Mutating a nanobody against a cupin enzyme

The target is an enzyme of the cupin superfamily from Gammaproteobacteria, possibly one domain of a larger protein.

Target sequence: MPEIKIVKNPTEDFLKQIGVASWETWDCPVTEFRLDFDETEKAYILEGEIVVTPDGAASVTIVPGDYVEFPAGLKSMWRVTKQLKKHYSYD

Starting nanobody, numbered sequentially along the chain: QVQLQESGGGTVQPGGSLKLSCSAAPEFFSMFISVGWFRQAPGQEREFVAGIRWSGGDTYYADSVKGRFTISRDNAMNAVYLQMNSVKAEDTAVYYCAARVNGRIIGRADLYDYWGQGTQVTVSS

A model of the two together, with the target as the first chain:
């Protein structure tokens, strides 16, 4: 079972070390959609709020300041409740 | 609801040119990270034609269309184009645009999240 990793408010040193500031950005309006991951995505949430419900599992709420890893194989429903902005990168 | 709309299909003579367009509402166009063109001829499986990434603008082509087709993006028009030059009879198909909102793989139809309804291209004399 693929599992979402969440690190709340990681240190600035951690974010600098992995280079988050150079990652691409992604914006998403308030909406709902399915999102399946064919590869692991690392993300740092800048703005907004999402509720992610993995298939067969409890939902998680992701907010600004969260560092998140969405594992390869994850199948999920995304409910963007506030317009979202994130940095993201693939391994 | 995200909707992709193709346009520009029609009949063209062999060796001719045709330009296809794929558009979406601005708010949904901005959430795409890649768009691809696929095509399907009667009795055949849907095949990849061309793709473009939002980041970096990299383009990808099936071998059968390299040098003849060009994919491009126009952010002002919220559109992706497929310029088809030097068309051949085997280019006859329904052409679909499709978009991904995550991931990096280009050319696997099963990974694309949103699809248009298709536009017919017919190459005949």
């Amino acid at each position: 079972m693929p599992e979402i990793k969440i690190v709340k408010n990681p240190t600035e040193d951690f974010l600098k070390q992995i280079g988050v500031a150079s990652w691409e950005t992604w914006d998403c309006p308030v909406t709902e959609f399915r999102l399946d991951f064919d590869e692991t995505e690392k993300a740092y949430i800048l703005e907004g709020e999402i509720v992610v419900t993995p298939d067969g599992a409890a939902s998680v709420t992701i907010v600004p300041g969260d560092y998140v890893e969405f594992p390869a194989g994850l199948k999920s429903m995304w409910r963007v409740t506030k317009q979202l902005k994130k940095h993201y990168s693939y391994d | 609801q995200v909707q992709l709309q193709e346009s520009g299909g029609g009949t063209v003579q062999p060796g001719g040119s045709l330009k296809l367009s794929c558009s979406a509402a601005p708010e949904f166009f901005s959430m795409f990270i890649s768009v691809g063109w696929f095509r399907q001829a009667p009795g055949q499986e849907r095949e990849f034609v061309a793709g473009i990434r939002w980041s970096g603008g990299d383009t990808y082509y099936a071998d059968s269309v390299k040098g003849r087709f060009t994919i491009s993006r126009d952010n002002a028009m919220n559109a992706v184009y497929l310029q088809m030059n030097s068309v051949k009879a085997e280019d006859t198909a329904v052409y679909y645009c499709a978009a991904r909102v995550n991931g990096r793989i280009i050319g696997r139809a099963d990974l694309y999240d949103y699809w248009g309804q298709g536009t017919q291209v017919t190459v005949s004399s």

None of these binders was made or assayed, so every structure and outcome described is a prediction.

The first trial made two mutations in the nanobody, F28E/N102S. Phe28, in CDR1, had rested against target Pro29, while Asn102, in CDR3, had contacted target Leu35 and hydrogen-bonded to the backbone of Asp36. The pair ranked worse than the starting design, which remained the incumbent. Glu28 found no stable partner, and Ser102 touched the target's Leu35 and Phe37 but lacked the hydrogen bond. Either loss could have outweighed the contacts gained elsewhere.

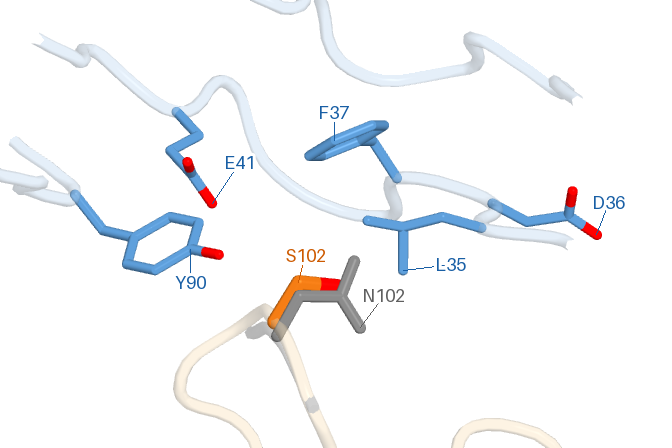
N102S near target Leu35, Asp36 and Phe37, with the old side chain gray, the new one orange and target residues blue. Only one of the repeated predictions is pictured each time, with dashes for its possible hydrogen bonds; a bond that most other predictions lack is treated as absent in the text.

Next came I33F/I105Q. Ile33, in CDR1, had only grazed the target's Trp26, Tyr88 and Tyr90, and Ile105, in CDR3, had brushed Asp38 and Glu39. This design scored far below the incumbent. Phe33 lay against all three aromatic residues and Gln105 stayed peripheral, so the contacts did not explain the drop.

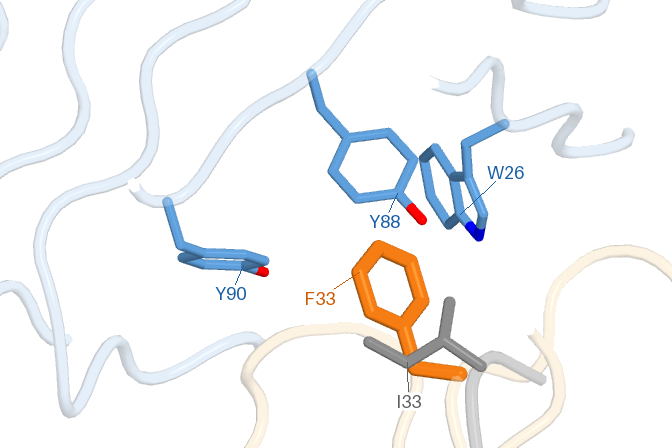
I33F beside target Trp26, Tyr88 and Tyr90.

N102F alone replaced the asparagine that bonded to the target's Asp36 backbone. The modelled interaction got weaker. The ring reached widely, to target Leu35, Phe37, Asp38, Glu39, Glu41 and Tyr90, but could not form the hydrogen bond. A greasy group among acidic side chains was probably a poor exchange for a well-placed amide.

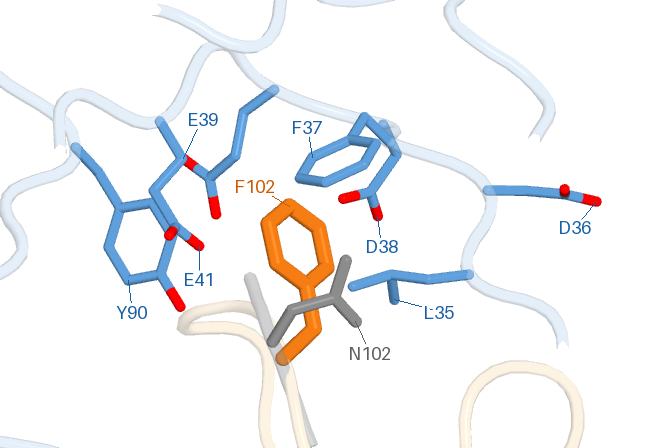
N102F among target Leu35, Asp36, Phe37, Asp38, Glu39, Glu41 and Tyr90.

S55G removed a CDR2 hydroxyl that had hydrogen-bonded to target Glu24. The ranking hardly moved, and the incumbent was retained. Glycine kept only a faint contact with Glu24, suggesting that the bond was worth little, as is common where water can substitute.

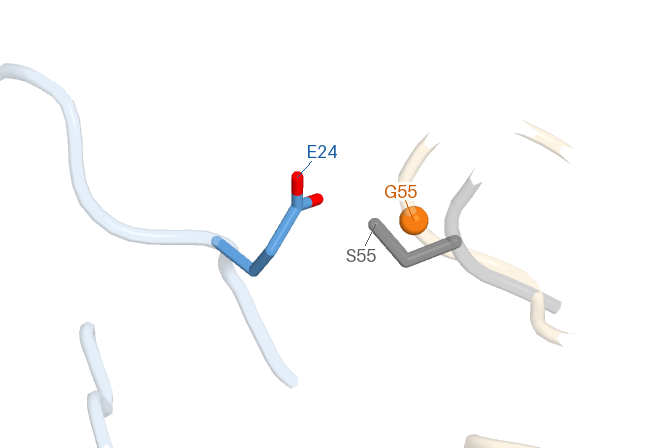
S55G next to target Glu24.

In S30I/V101I, the CDR1 serine had been just within reach of target Asp27, and the CDR3 valine had lightly touched Trp26, Phe33 and Leu35. The pair ranked better and became the incumbent. Ile30 remained marginal, whereas Ile101 settled against all three hydrophobic target residues. Its extra carbon plausibly filled a gap, although neither mutation was tried alone.

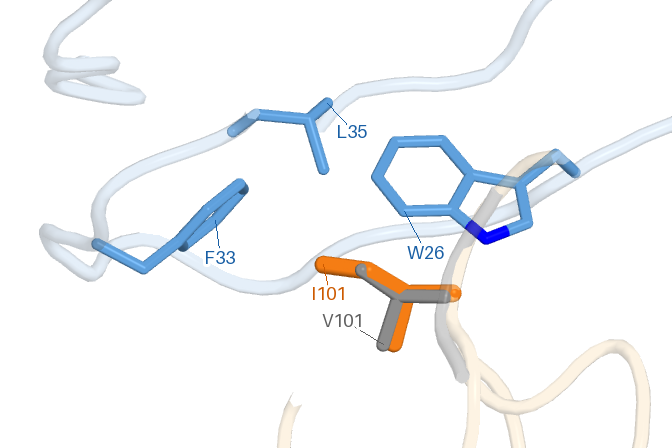
V101I with target Trp26, Phe33 and Leu35.

I33W put the largest side chain where isoleucine had skimmed the target's Trp26, Tyr88 and Tyr90. It scored far below the incumbent. No reliable bound arrangement emerged, perhaps because this position needed isoleucine's particular shape.

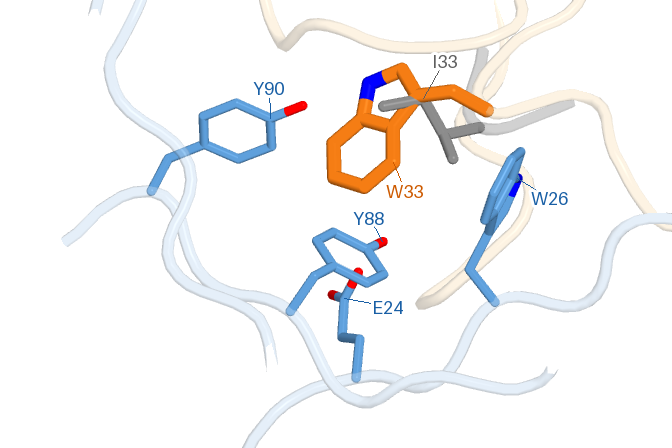
I33W near target Glu24, Trp26, Tyr88 and Tyr90.

R100Y/I101L altered two CDR3 neighbours: Arg100, which formed a salt bridge with target Asp38, and Ile101, which sat on the hydrophobic patch. The pair was expected to hurt binding badly. The complex could not be modelled with confidence. Tyrosine lacks the charge for that bridge and leucine branches differently from isoleucine, so either might have been responsible.

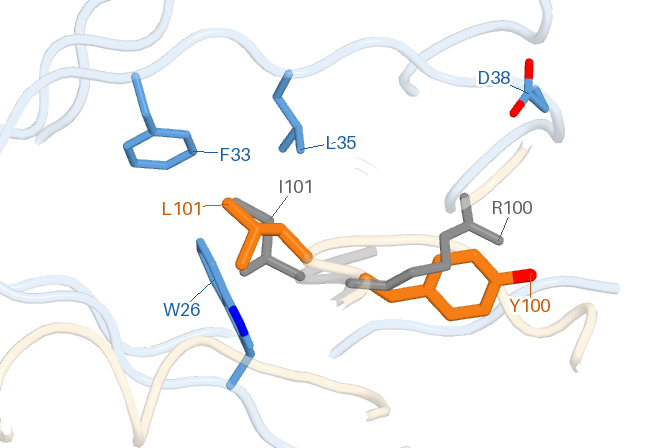
R100Y/I101L with target Trp26, Phe33, Leu35 and Asp38.

The following trial, S55Y/N102P, replaced the nanobody's hydrogen-bond partners for target Glu24 and the Asp36 backbone. It ranked far worse, and its placement on the target was uncertain. Proline cannot donate a hydrogen bond and restricts the loop, which may have mattered, but the bulky tyrosine could also have contributed.

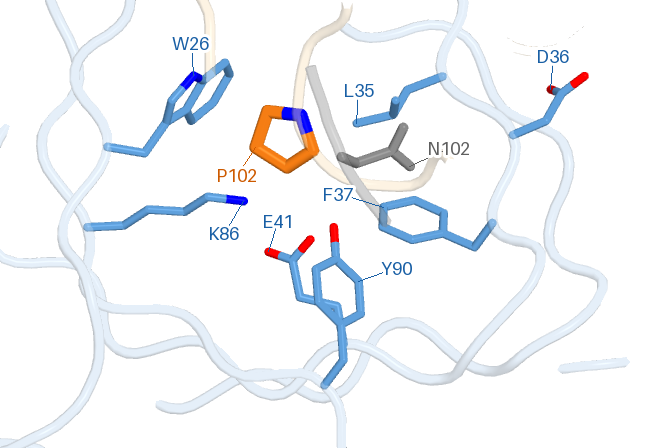
N102P near target Leu35, Asp36, Phe37 and their neighbours.

G103Y added a side chain to the CDR3 glycine whose backbone hydrogen-bonded to target Tyr90. The design fell far below the incumbent, with no dependable model of the complex. Glycine allows close approach and unusual backbone angles, and the loop probably relied on one or both.

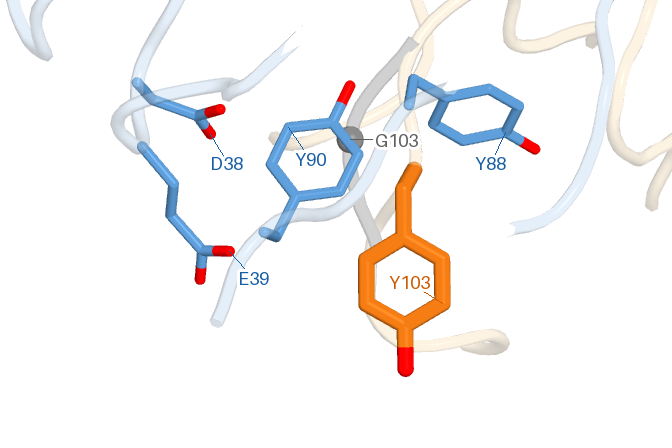
G103Y near target Asp38, Glu39, Tyr88 and Tyr90.

S55T/Y114L changed the serine bonded to target Glu24 and a CDR3 tyrosine that glanced off target Phe33. The modelled interaction weakened. Thr55 scarcely reached Glu24, and Leu114 had no lasting contact. Although CDR1 gained some contacts, the nanobody's Ile101 lost target Trp26 and its Arg104 lost a backbone hydrogen bond to target Glu39, hinting that CDR3 had shifted.

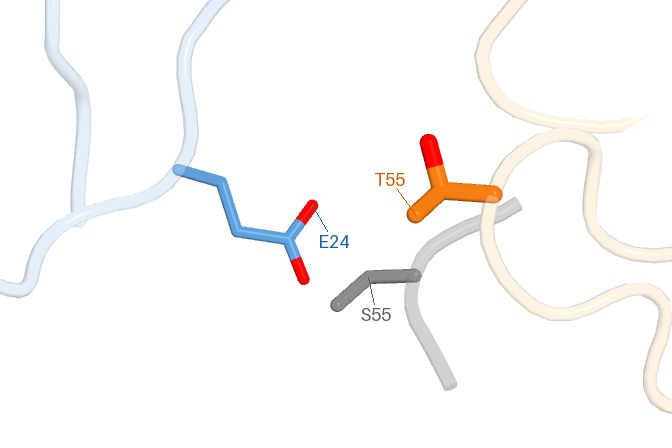
S55T next to target Glu24.

E27N shortened and neutralized a CDR1 glutamate that had only a slight contact with target Pro29. It ranked far worse. Asn27 made no consistent contact, and the hydrogen bonds from nanobody Ser55 to target Glu24 and from Asn102 to the target's Asp36 backbone both disappeared. Such distant effects suggested that Glu27 helped set the loop's shape or the docking angle.

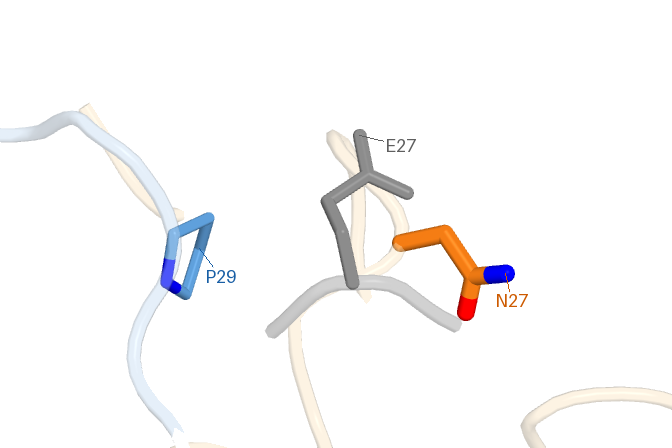
E27N beside target Pro29.

V35M/G56D changed one residue in CDR1 and one in CDR2, neither in regular contact with the target. The pair scored above the incumbent and took its place. Neither new side chain engaged the target, and nanobody Ser55 lost its hydrogen bond to target Glu24. The contacts offered no explanation for the gain, though an effect within the nanobody was possible.

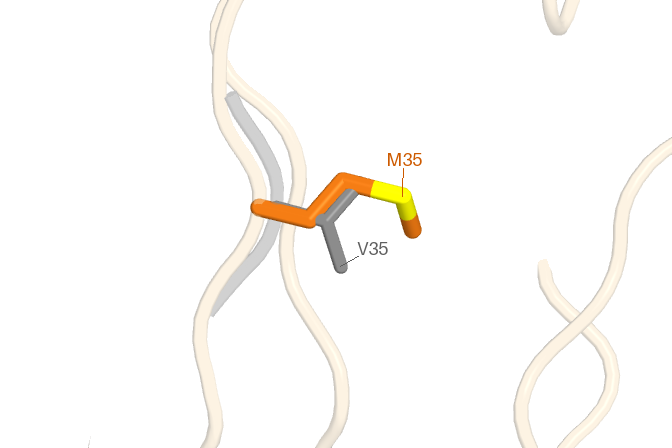
V35M, with no target residue close enough to be drawn.

I33L swapped the isoleucine at the edge of target Trp26, Tyr88 and Tyr90 for its isomer. This was expected to hurt binding greatly. Leu33 pressed against Trp26 and Tyr88, so once again closer contact accompanied a poorer result. Because leucine is no larger, bulk alone could not be the cause. Isoleucine's branch next to the backbone, absent from all three replacements, may have supported the loop.

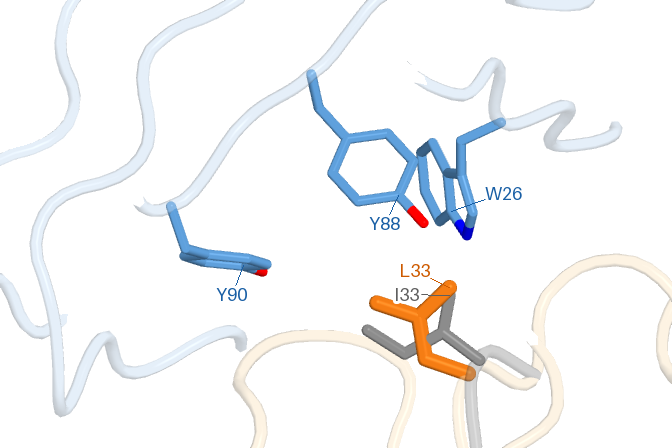
I33L beside target Trp26, Tyr88 and Tyr90.

D113N removed a negative charge from a CDR3 residue lying loosely beside target Arg34 and Leu35. The modelled interaction got stronger, and the mutation joined the incumbent. Asn113 kept the same light contacts. Despite the nearby arginine, this face of the target is mostly acidic, so reduced repulsion was a plausible reason.

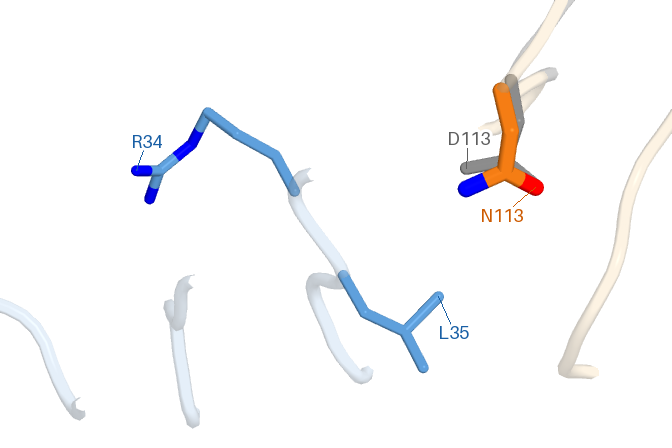
D113N near target Arg34 and Leu35.

F28Y/I105N modified the ring resting on target Pro29 and the isoleucine that brushed target Asp38. The design ranked level with the incumbent and was not adopted. Tyr28 preserved the proline contact, while Asn105 only skirted target Asp38 and Glu39. Either aromatic ring apparently suited the proline's flat, nonpolar surface.

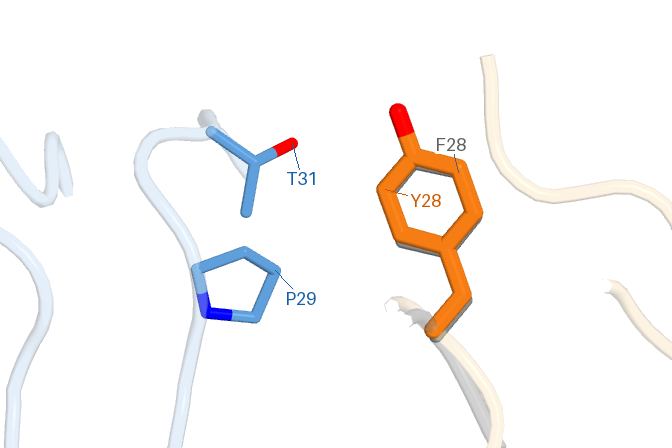
F28Y with target Pro29 and Thr31.

S55I/G103L placed hydrophobic side chains at the serine touching target Glu24 and the glycine bonded to target Tyr90. The pair scored far below the incumbent and yielded no trustworthy complex. This agreed with a need for glycine at 103, although Ile55 might have shared the blame.

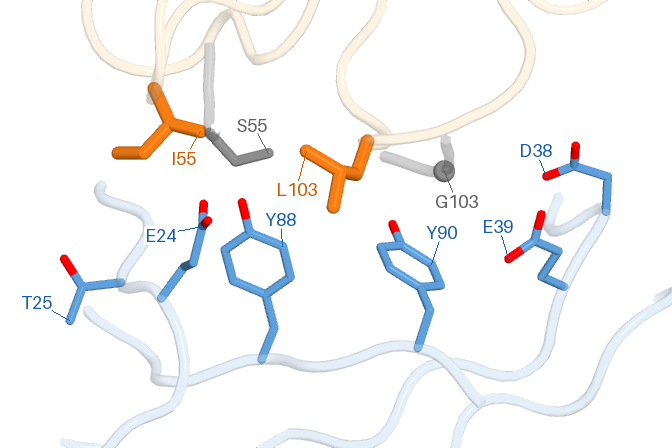
S55I/G103L with target Glu24, Asp38, Glu39, Tyr88 and Tyr90.

F28L/N102R replaced the ring on target Pro29 and the amide bonded to the target's Asp36 backbone. It ranked far worse. Leu28 lost the proline. Arg102 contacted target Trp26, Leu35 and Phe37 and formed a salt bridge with Glu41, but it lacked the backbone bond and came close to the positively charged Lys86. The new bridge apparently could not offset these costs, which could not be divided between the mutations.

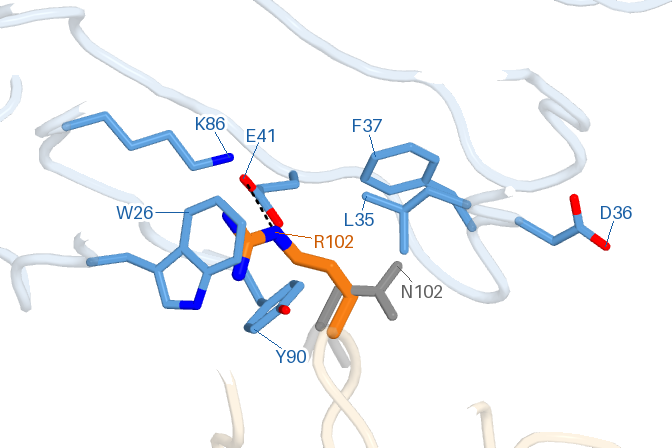
N102R among target Trp26, Leu35, Asp36, Phe37, Glu41 and Lys86.

The best design overall therefore carried S30I/V35M/G56D/V101I/D113N. It ranked far better than the start, and its interface was predicted with confidence.

Final nanobody: QVQLQESGGGTVQPGGSLKLSCSAAPEFFIMFISMGWFRQAPGQEREFVAGIRWSDGDTYYADSVKGRFTISRDNAMNAVYLQMNSVKAEDTAVYYCAARINGRIIGRADLYNYWGQGTQVTVSS

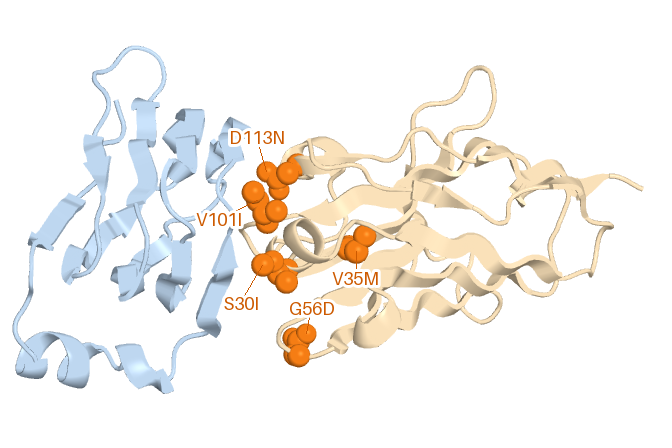
The whole final complex, with the target pale blue, the nanobody pale orange and side chains that differ from the start as orange spheres.

For this target, the predictions favored a CDR3 that combined hydrophobic fit, backbone hydrogen bonds and positive charge. The best design placed Ile101 on the target's Trp26, Phe33 and Leu35, with Asn102 bonded to the Asp36 backbone and Gly103 to Tyr90. Its Arg100 paired with target Asp38, which Leu111 also contacted, and its Arg104 with target Glu39 and Asp91. Neutral asparagine was preferred over aspartate at nanobody position 113.

In CDR1, the predictions favored keeping Glu27, Ile33 and an aromatic ring at 28 against target Pro29. Nanobody Met31, never varied, supplied a backbone hydrogen bond to target Trp26. In CDR2, serine or glycine sufficed at 55, and its bond to target Glu24 appeared dispensable. The changes to avoid were adding a side chain at nanobody position 103 and giving up Ile33 or Asn102, even for residues that touched more of the target.